# Minibinder variants against a PadR-family domain

The target was the transcription regulator PadR N-terminal domain-containing protein from Candidatus Aminicenantes bacterium.

Target sequence: MRREMTYLSRIEEILLLAIWKLKENAYGIAIRRQVEKDTGISWLSEAIYAPLSRLKDKGYVTSIKAQRSTEKGGRPRIYYQLSPSGLGKLASLQKVNQSLWEGVPDLKKAAENG

Starting minibinder: MPRLTKREKRERWREGLRAAYPDMPDEDLEELAWYVRAAISDKLGVPISSFFSESVSSSEALAALKEFVPPDTPEEKIRALADFLEEVAAQ

Predicted starting complex, target first:
Amino acid sequence: MRREMTYLSRIEEILLLAIWKLKENAYGIAIRRQVEKDTGISWLSEAIYAPLSRLKDKGYVTSIKAQRSTEKGGRPRIYYQLSPSGLGKLASLQKVNQSLWEGVPDLKKAAENG
Amino acid sequence: MPRLTKREKRERWREGLRAAYPDMPDEDLEELAWYVRAAISDKLGVPISSFFSESVSSSEALAALKEFVPPDTPEEKIRALADFLEEVAAQ
């Protein structure tokens, strides 16, 4: 089996996590809000939507168009889900992240003592 | 008239949507602006990053708009937006 280039950009990893957390509610605005909650910073729309398109092209997410809002004036939205390969990639990155942080102490304490 | 950059075309498109939907929340407007470009790009078989490098017909724009705008949007408004997107893409 051919080995695939395995690294995602930081925003791509964050987006997969956001989609996982949102379950069936992972549409564009919800994803953007989840990313802002998870990172503590505000992101430009292009910084969210363009990587979502790339993740779809790579086969890590799938999407459907649906109108799930019952509110007056609602419109169709695109909802994202992790594909099996997307979930597998996220699980692989979780293991890598655990390894990268192994042995690193509380860095806020280190910065205060420096 | 100088040719517009991709960024300028994105801003012109967003502004046209704002004029058509003055009370739509900013996040919804940005999402709608993206959806329309994404739908057209997918049909053309190009990446969305190349959208504003393409010629876009009013009929292609109309089809994409009808997929995503609020269902109660008047037909005249949808057609005006489709014509506007064709103009912006040609700048």

All structures and outcomes below are a model's predictions, unverified by experiment.

## 1. D28E and A38L

In the binder's second helix, D28 touched target I29, formed salt bridges with R75 and R77, and made a backbone hydrogen bond to R75. A38 had no steady contact.

The variant ranked better than the starting design and became the reference for comparison. E28 preserved those interactions, while L38 grazed target I78. Longer reach or added hydrophobic surface may have helped.

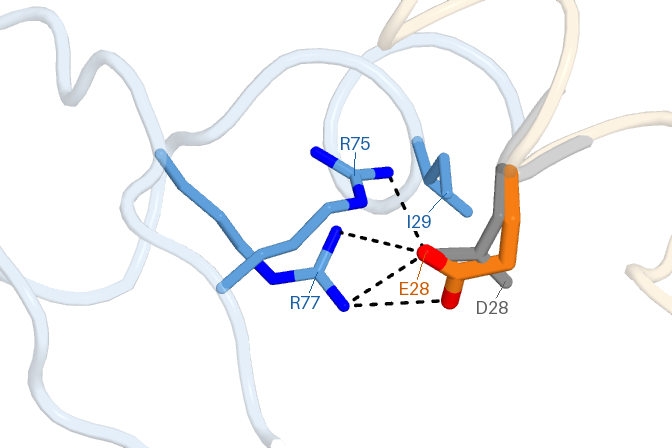
D28E beside target I29, R75 and R77, with the old side chain gray, the new one orange and target residues blue. Each close-up shows one of several predicted models, with close polar atoms joined by dashes; the text counts only contacts that most of the models share.

## 2. I48L

I48, in the third helix, only brushed target S53.

Leucine outperformed it in silico and was carried forward. L48 rested more fully against S53, suggesting that branching farther from the backbone fitted this surface better. Binder D42 also gained a salt bridge with target K56.

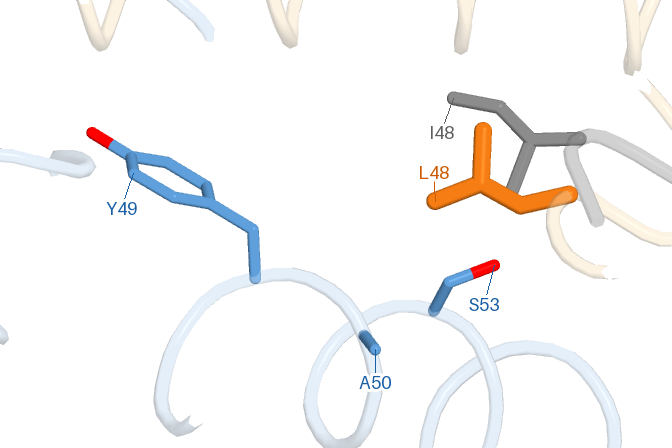
I48L with target Y49, A50 and S53.

## 3. E27R, E28A and F68H

Binder E27 paired with target R32 and R33, and E28 with R75 and R77. F68, in the fourth helix, lay against target K65, P76 and I78.

This variant was predicted to bind far worse, and the reference stayed. It could not be placed reliably, so its contacts were unknown. Reversing one charge and removing another beside so many arginines was a plausible cause, though F68H may have contributed.

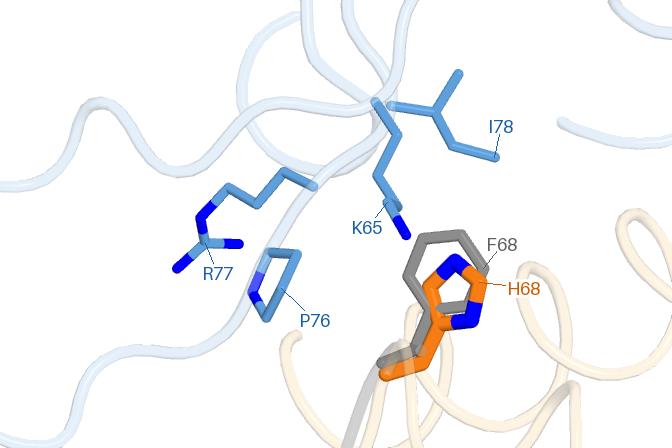
F68H laid onto the earlier design's pose, with target K65, P76, R77 and I78.

## 4. F68N

This replacement changed only the binder's ring covering target K65, P76 and I78.

It ranked worse and was dropped. N68 hydrogen-bonded to K65 but gave up the packing, which a small polar side chain apparently could not make up for.

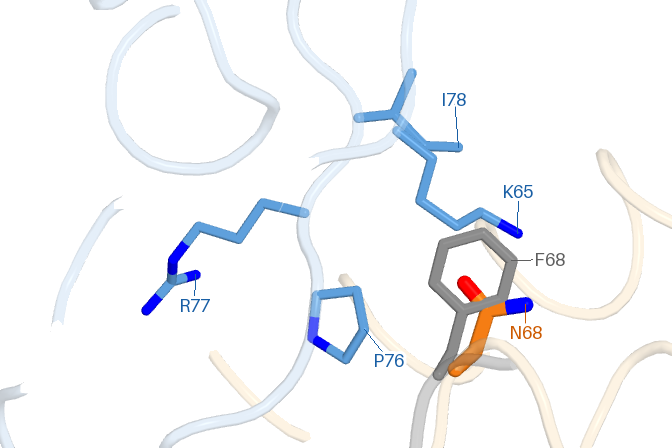
F68N with target K65, P76, R77 and I78.

## 5. P25E, W34Y and Y35D

The binder's loop residue P25 had no steady contact. In the second helix, W34 hydrogen-bonded to target S45 and leaned on E46 and Y49. Y35 lay against target R77 and I78 and hydrogen-bonded to the G28 and I78 backbones.

Predicted to bind better, this variant became the reference. Y34 touched target S45, E46 and Y49, hydrogen-bonding to both the side chain and backbone of E46. D35 formed a salt bridge with target R75 and still touched I78, while E25 remained uninvolved. The added charge pairing probably helped, although the replacements were made together.

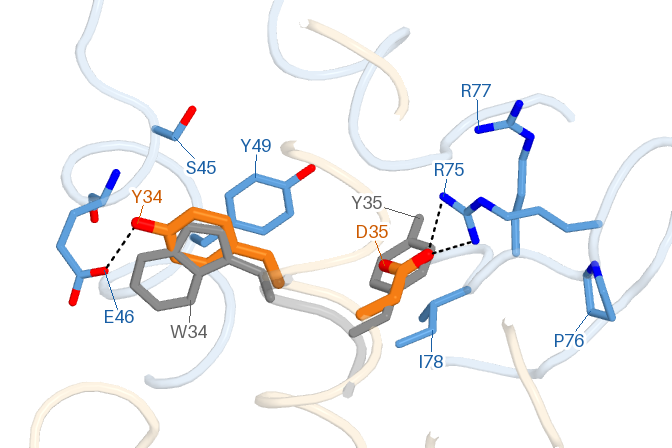
Y35D and W34Y with target S45, E46, Y49, R75, R77 and I78.

## 6. D35F

Binder D35 paired with target R75 and touched I78.

Phenylalanine underperformed by a wide margin in silico and was rejected. It kept the I78 contact but lost the salt bridge, suggesting that charge mattered more here than hydrophobic bulk.

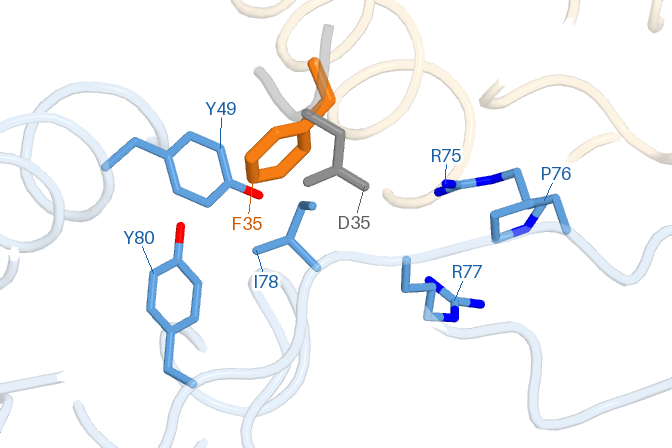
D35F with target Y49, R75, R77 and I78.

## 7. Y34W, L38I and E67Q

Binder Y34 hydrogen-bonded to target E46, L38 sat against Y49 and I78, and E67 skimmed K65 and P76.

The ranking was about level, leaving the reference in place. W34 covered the same target residues as tyrosine but hydrogen-bonded to S45. I38 retained leucine's contacts, and Q67 met target K65. Either aromatic seemed workable at 34, so D35 likely mattered more in variant 5.

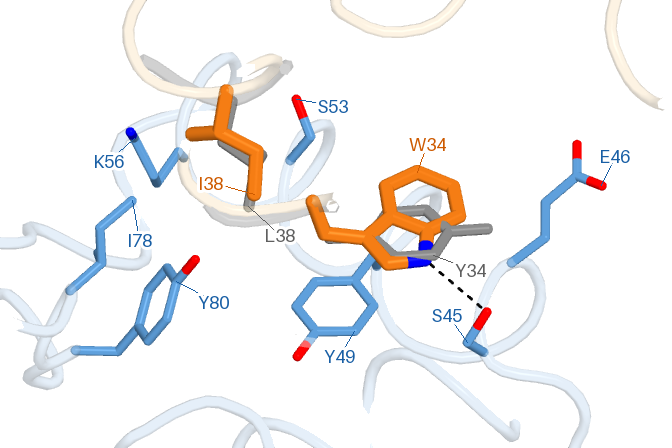
Y34W and L38I with target S45, E46, Y49 and I78.

## 8. E27K, R37Q and E67D

Binder E27 touched target I29 and paired with R33, R37 paired with target E46, and E67 made only glancing contacts.

Together the replacements were expected to hurt, and none was kept. K27 just reached I29, Q37 had no steady partner, and D67 remained marginal. The lost salt bridges were the likeliest explanation.

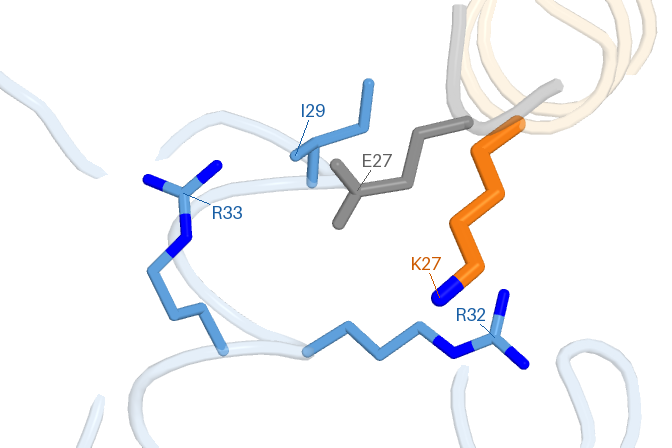
E27K with target I29, R32 and R33.

## 9. D35E

This replacement lengthened the binder's acid that met target R75 and I78.

It ranked about the same, so aspartate stayed. E35 kept both contacts, reached target R77 and hydrogen-bonded to the I78 backbone. Charge appeared more important than length.

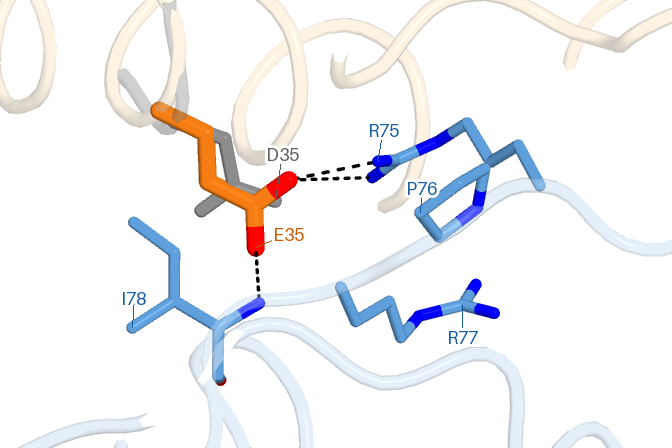
D35E with target R75, P76, R77 and I78.

## 10. E27Q and L32I

Binder E27 formed a salt bridge with target R33, and L32 rested on target R75.

The pair underperformed in silico and was discarded. I32 still touched R75, while Q27 held R33 through a neutral hydrogen bond. Losing the charge probably cost something, though isoleucine's lower helix propensity could also have counted.

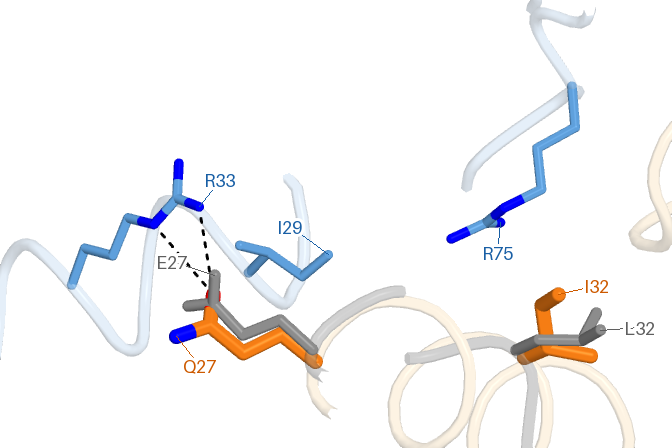
E27Q and L32I with target I29, R33 and R75.

## 11. E31D, P70T and P71H

Binder E31 hydrogen-bonded to the backbone of target G28 and I29 and paired with R75 and R77. The loop prolines lightly touched the target's G73–R75 stretch.

No clear change was predicted, and the reference stood. D31 lost the backbone bonds but kept the salt bridges and hydrogen-bonded to target Y49. T70 touched target G73, and H71 had no steady contact. Retaining the charge may have sufficed.

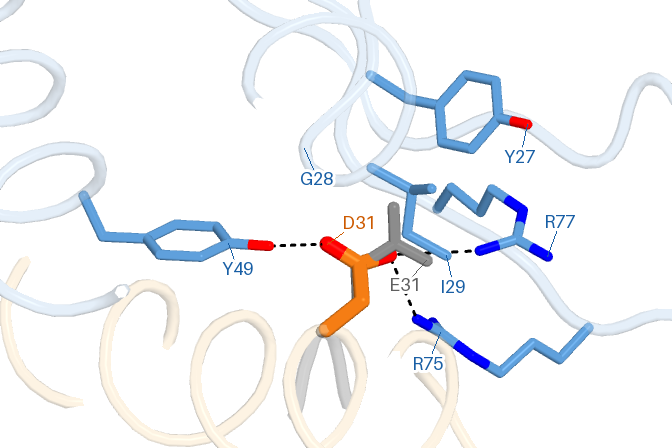
E31D with target G28, I29, Y49, R75 and R77.

## 12. E31S, L32F and E67D

Binder E31 linked target G28 and I29 with R75 and R77, L32 lay on R75, and E67 grazed K65 and P76.

This combination ranked worse and was set aside. S31 touched target I29 and hydrogen-bonded to R75, F32 stayed against R75, and D67 gained a salt bridge with K65. That gain apparently could not offset the loss of E31's bridges and backbone bonds.

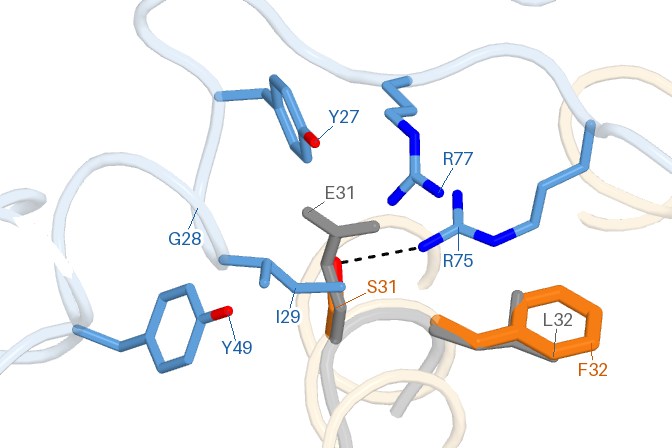
E31S and L32F with target G28, I29, R75 and R77.

## 13. E28P and E30K

Binder E28 paired with target R75 and R77, while E30 hydrogen-bonded to target S45.

Predicted binding was far worse, and both replacements were dropped. The binder adopted a different pose, with P28 against target Y49 and S53 and K30 lacking a steady partner. Lost negative charge and a proline within the helix were both plausible causes.

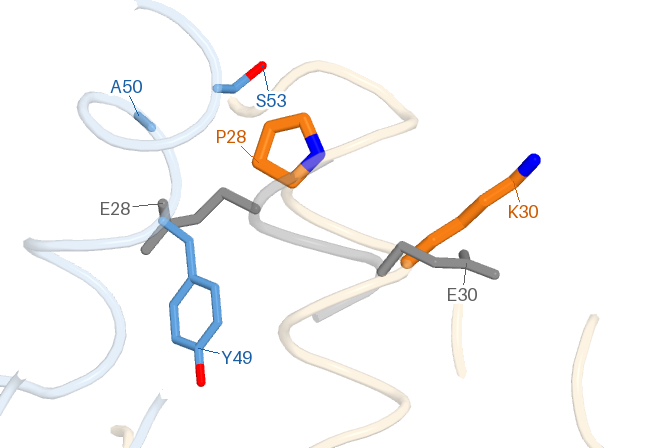
E28P and E30K near target Y49, A50 and S53, with the old binder laid onto the new pose.

## 14. R10K, E31Q and L48S

R10, in the binder's first helix, paired with target E46. E31 engaged target G28, I29, R75 and R77, and L48 now lay against target Y49.

The variant ranked far worse and was not retained. K10 kept its salt bridge, but Q31 held only I29. S48 left Y49 and made a backbone hydrogen bond to target D57. Neutralizing E31 and removing leucine's hydrophobic contact probably both contributed.

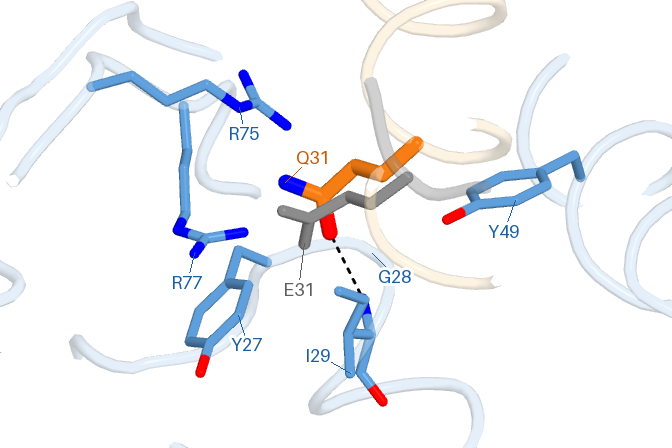
E31Q with target G28, I29, R75 and R77.

## 15. L38W and F68W

Binder L38 touched target Y49 and I78, and F68 covered target K65 and P76–I78.

The tryptophans were expected to hurt and were not adopted. W68 reproduced phenylalanine's contacts. W38 left Y49, spread across target S53, K56, S63, I78 and Y80, and hydrogen-bonded to S63. These broader contacts did not explain the decline.

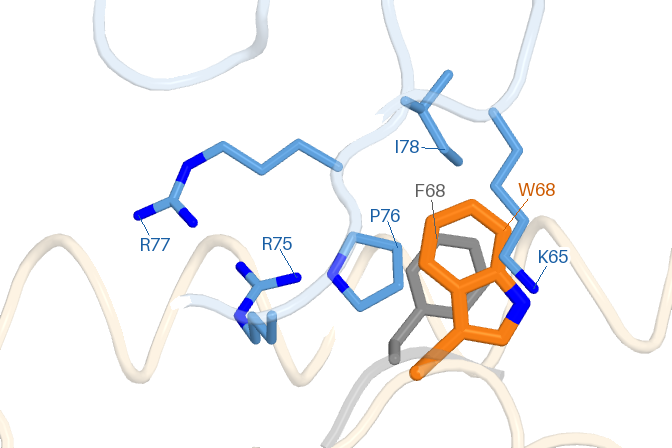
F68W with target K65, P76, R77 and I78.

## 16. Y34I and D35F

Binder Y34 hydrogen-bonded to target E46, and D35 paired with target R75.

This variant underperformed the reference in silico and was abandoned. I34 touched target S45, E46 and Y49 without hydrogen bonding, and F35 met Y49 and I78. Binder E31 also lost its bridge to target R77. Given variant 6, D35F could have accounted for the setback by itself.

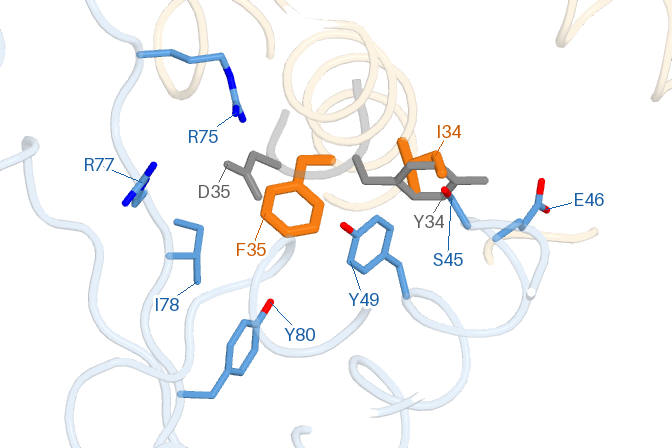
Y34I and D35F with target S45, E46, Y49, R75 and I78.

## 17. R10F and F68Y

Binder R10 formed a salt bridge with target E46, while F68 lay over K65 and P76–I78.

The result ranked roughly even with the reference, which remained. F10 had no steady contact. Y68 preserved the ring's packing and added a backbone hydrogen bond to target R75. R10's bridge seemed dispensable, unless tyrosine compensated for it.

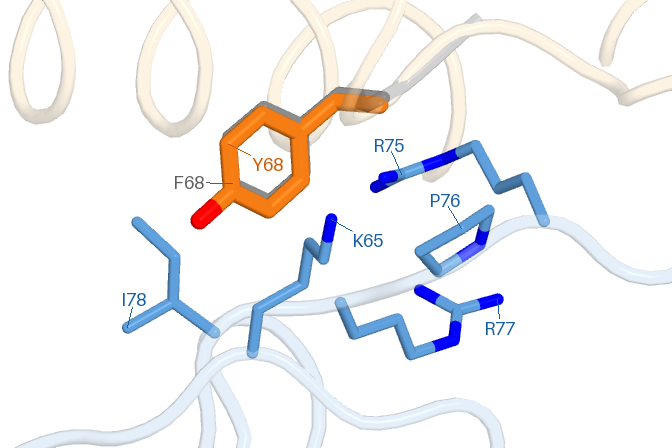
F68Y with target K65, R75, P76, R77 and I78.

## 18. D35A and F68W

Binder D35 met target R75 and I78, and F68 occupied the neighboring K65 and P76–I78 patch.

The variant was predicted to bind worse and went no further. W68 kept its contacts, whereas A35 touched only I78. Binder R10 also lost its bridge to target E46, and binder E30 came close to that like charge. The missing acid at 35 was a likely cause, though tryptophan's bulk may have added to it.

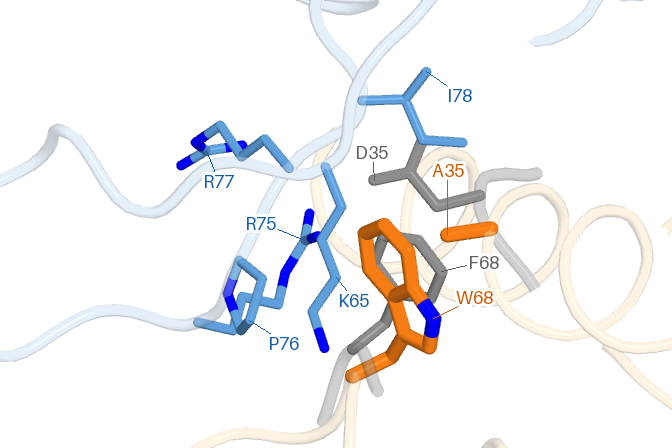
F68W and D35A with target K65, R75, P76, R77 and I78.

## 19. E30Q, D42Q and V69W

Binder E30 hydrogen-bonded to target S45, D42 paired with K56, and the loop residue V69 brushed R75 and P76.

These replacements ranked worse and were left out. The pose shifted: Q30 touched target E46 and Y49, Q42 hydrogen-bonded to S63, and W69 met P76 and the G74 backbone. Salt bridges from binder R10, E27 and E28 to target E46, R33 and R77 disappeared along with D42's, probably outweighing the new contacts.

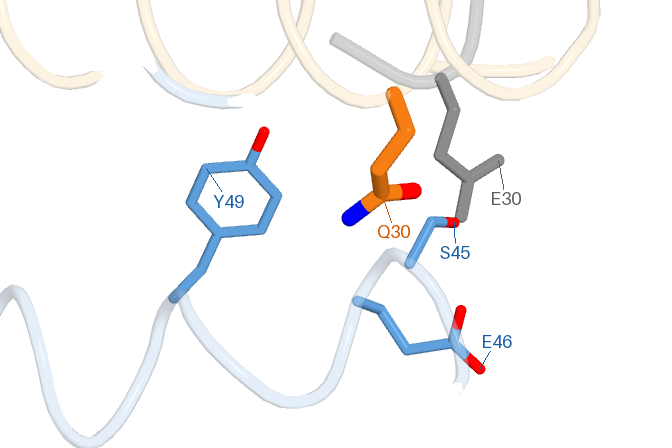
E30Q with target S45, E46 and Y49.

## The final design

Variant 5 was the best overall and ranked far better than the start, with a confidently predicted interface. It carried P25E, D28E, W34Y, Y35D, A38L and I48L.

Final sequence: MPRLTKREKRERWREGLRAAYPDMEDEELEELAYDVRLAISDKLGVPLSSFFSESVSSSEALAALKEFVPPDTPEEKIRALADFLEEVAAQ

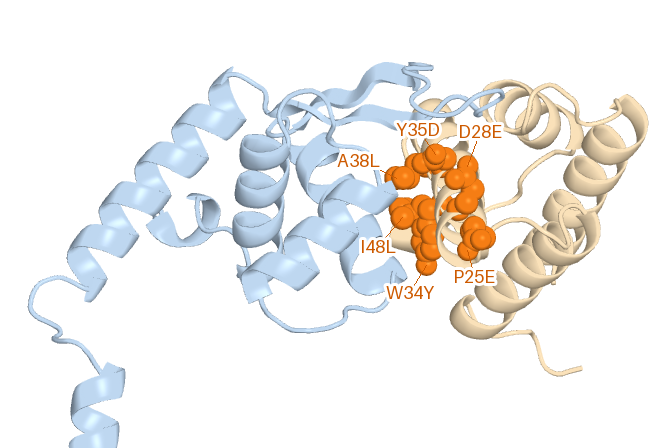
The final complex, with the target pale blue, the binder pale orange and changed side chains as orange spheres.

## What this target wants

The predictions favored an acidic face on the binder's second helix: E27 toward target R33, and positions 28, 31 and 35 toward R75 and R77. Either aspartate or glutamate served at 31 and 35. The final interface also joined binder E30, R37 and D42 to target S45, E46 and K56, respectively, although these were never tested singly.

Around that face, the model favored tyrosine or tryptophan at binder position 34 over target S45, E46 and Y49, leucine or isoleucine at 38 against Y49 and I78, and leucine at 48 near Y49 and S53. Phenylalanine or tyrosine suited position 68, over target K65 and P76–I78.

The predictions argued against neutralizing or reversing the arginine-facing acids, or putting a small polar residue at 68. Variants with proline at 28, or tryptophan at 38 or 68, also ranked worse, though always alongside other replacements.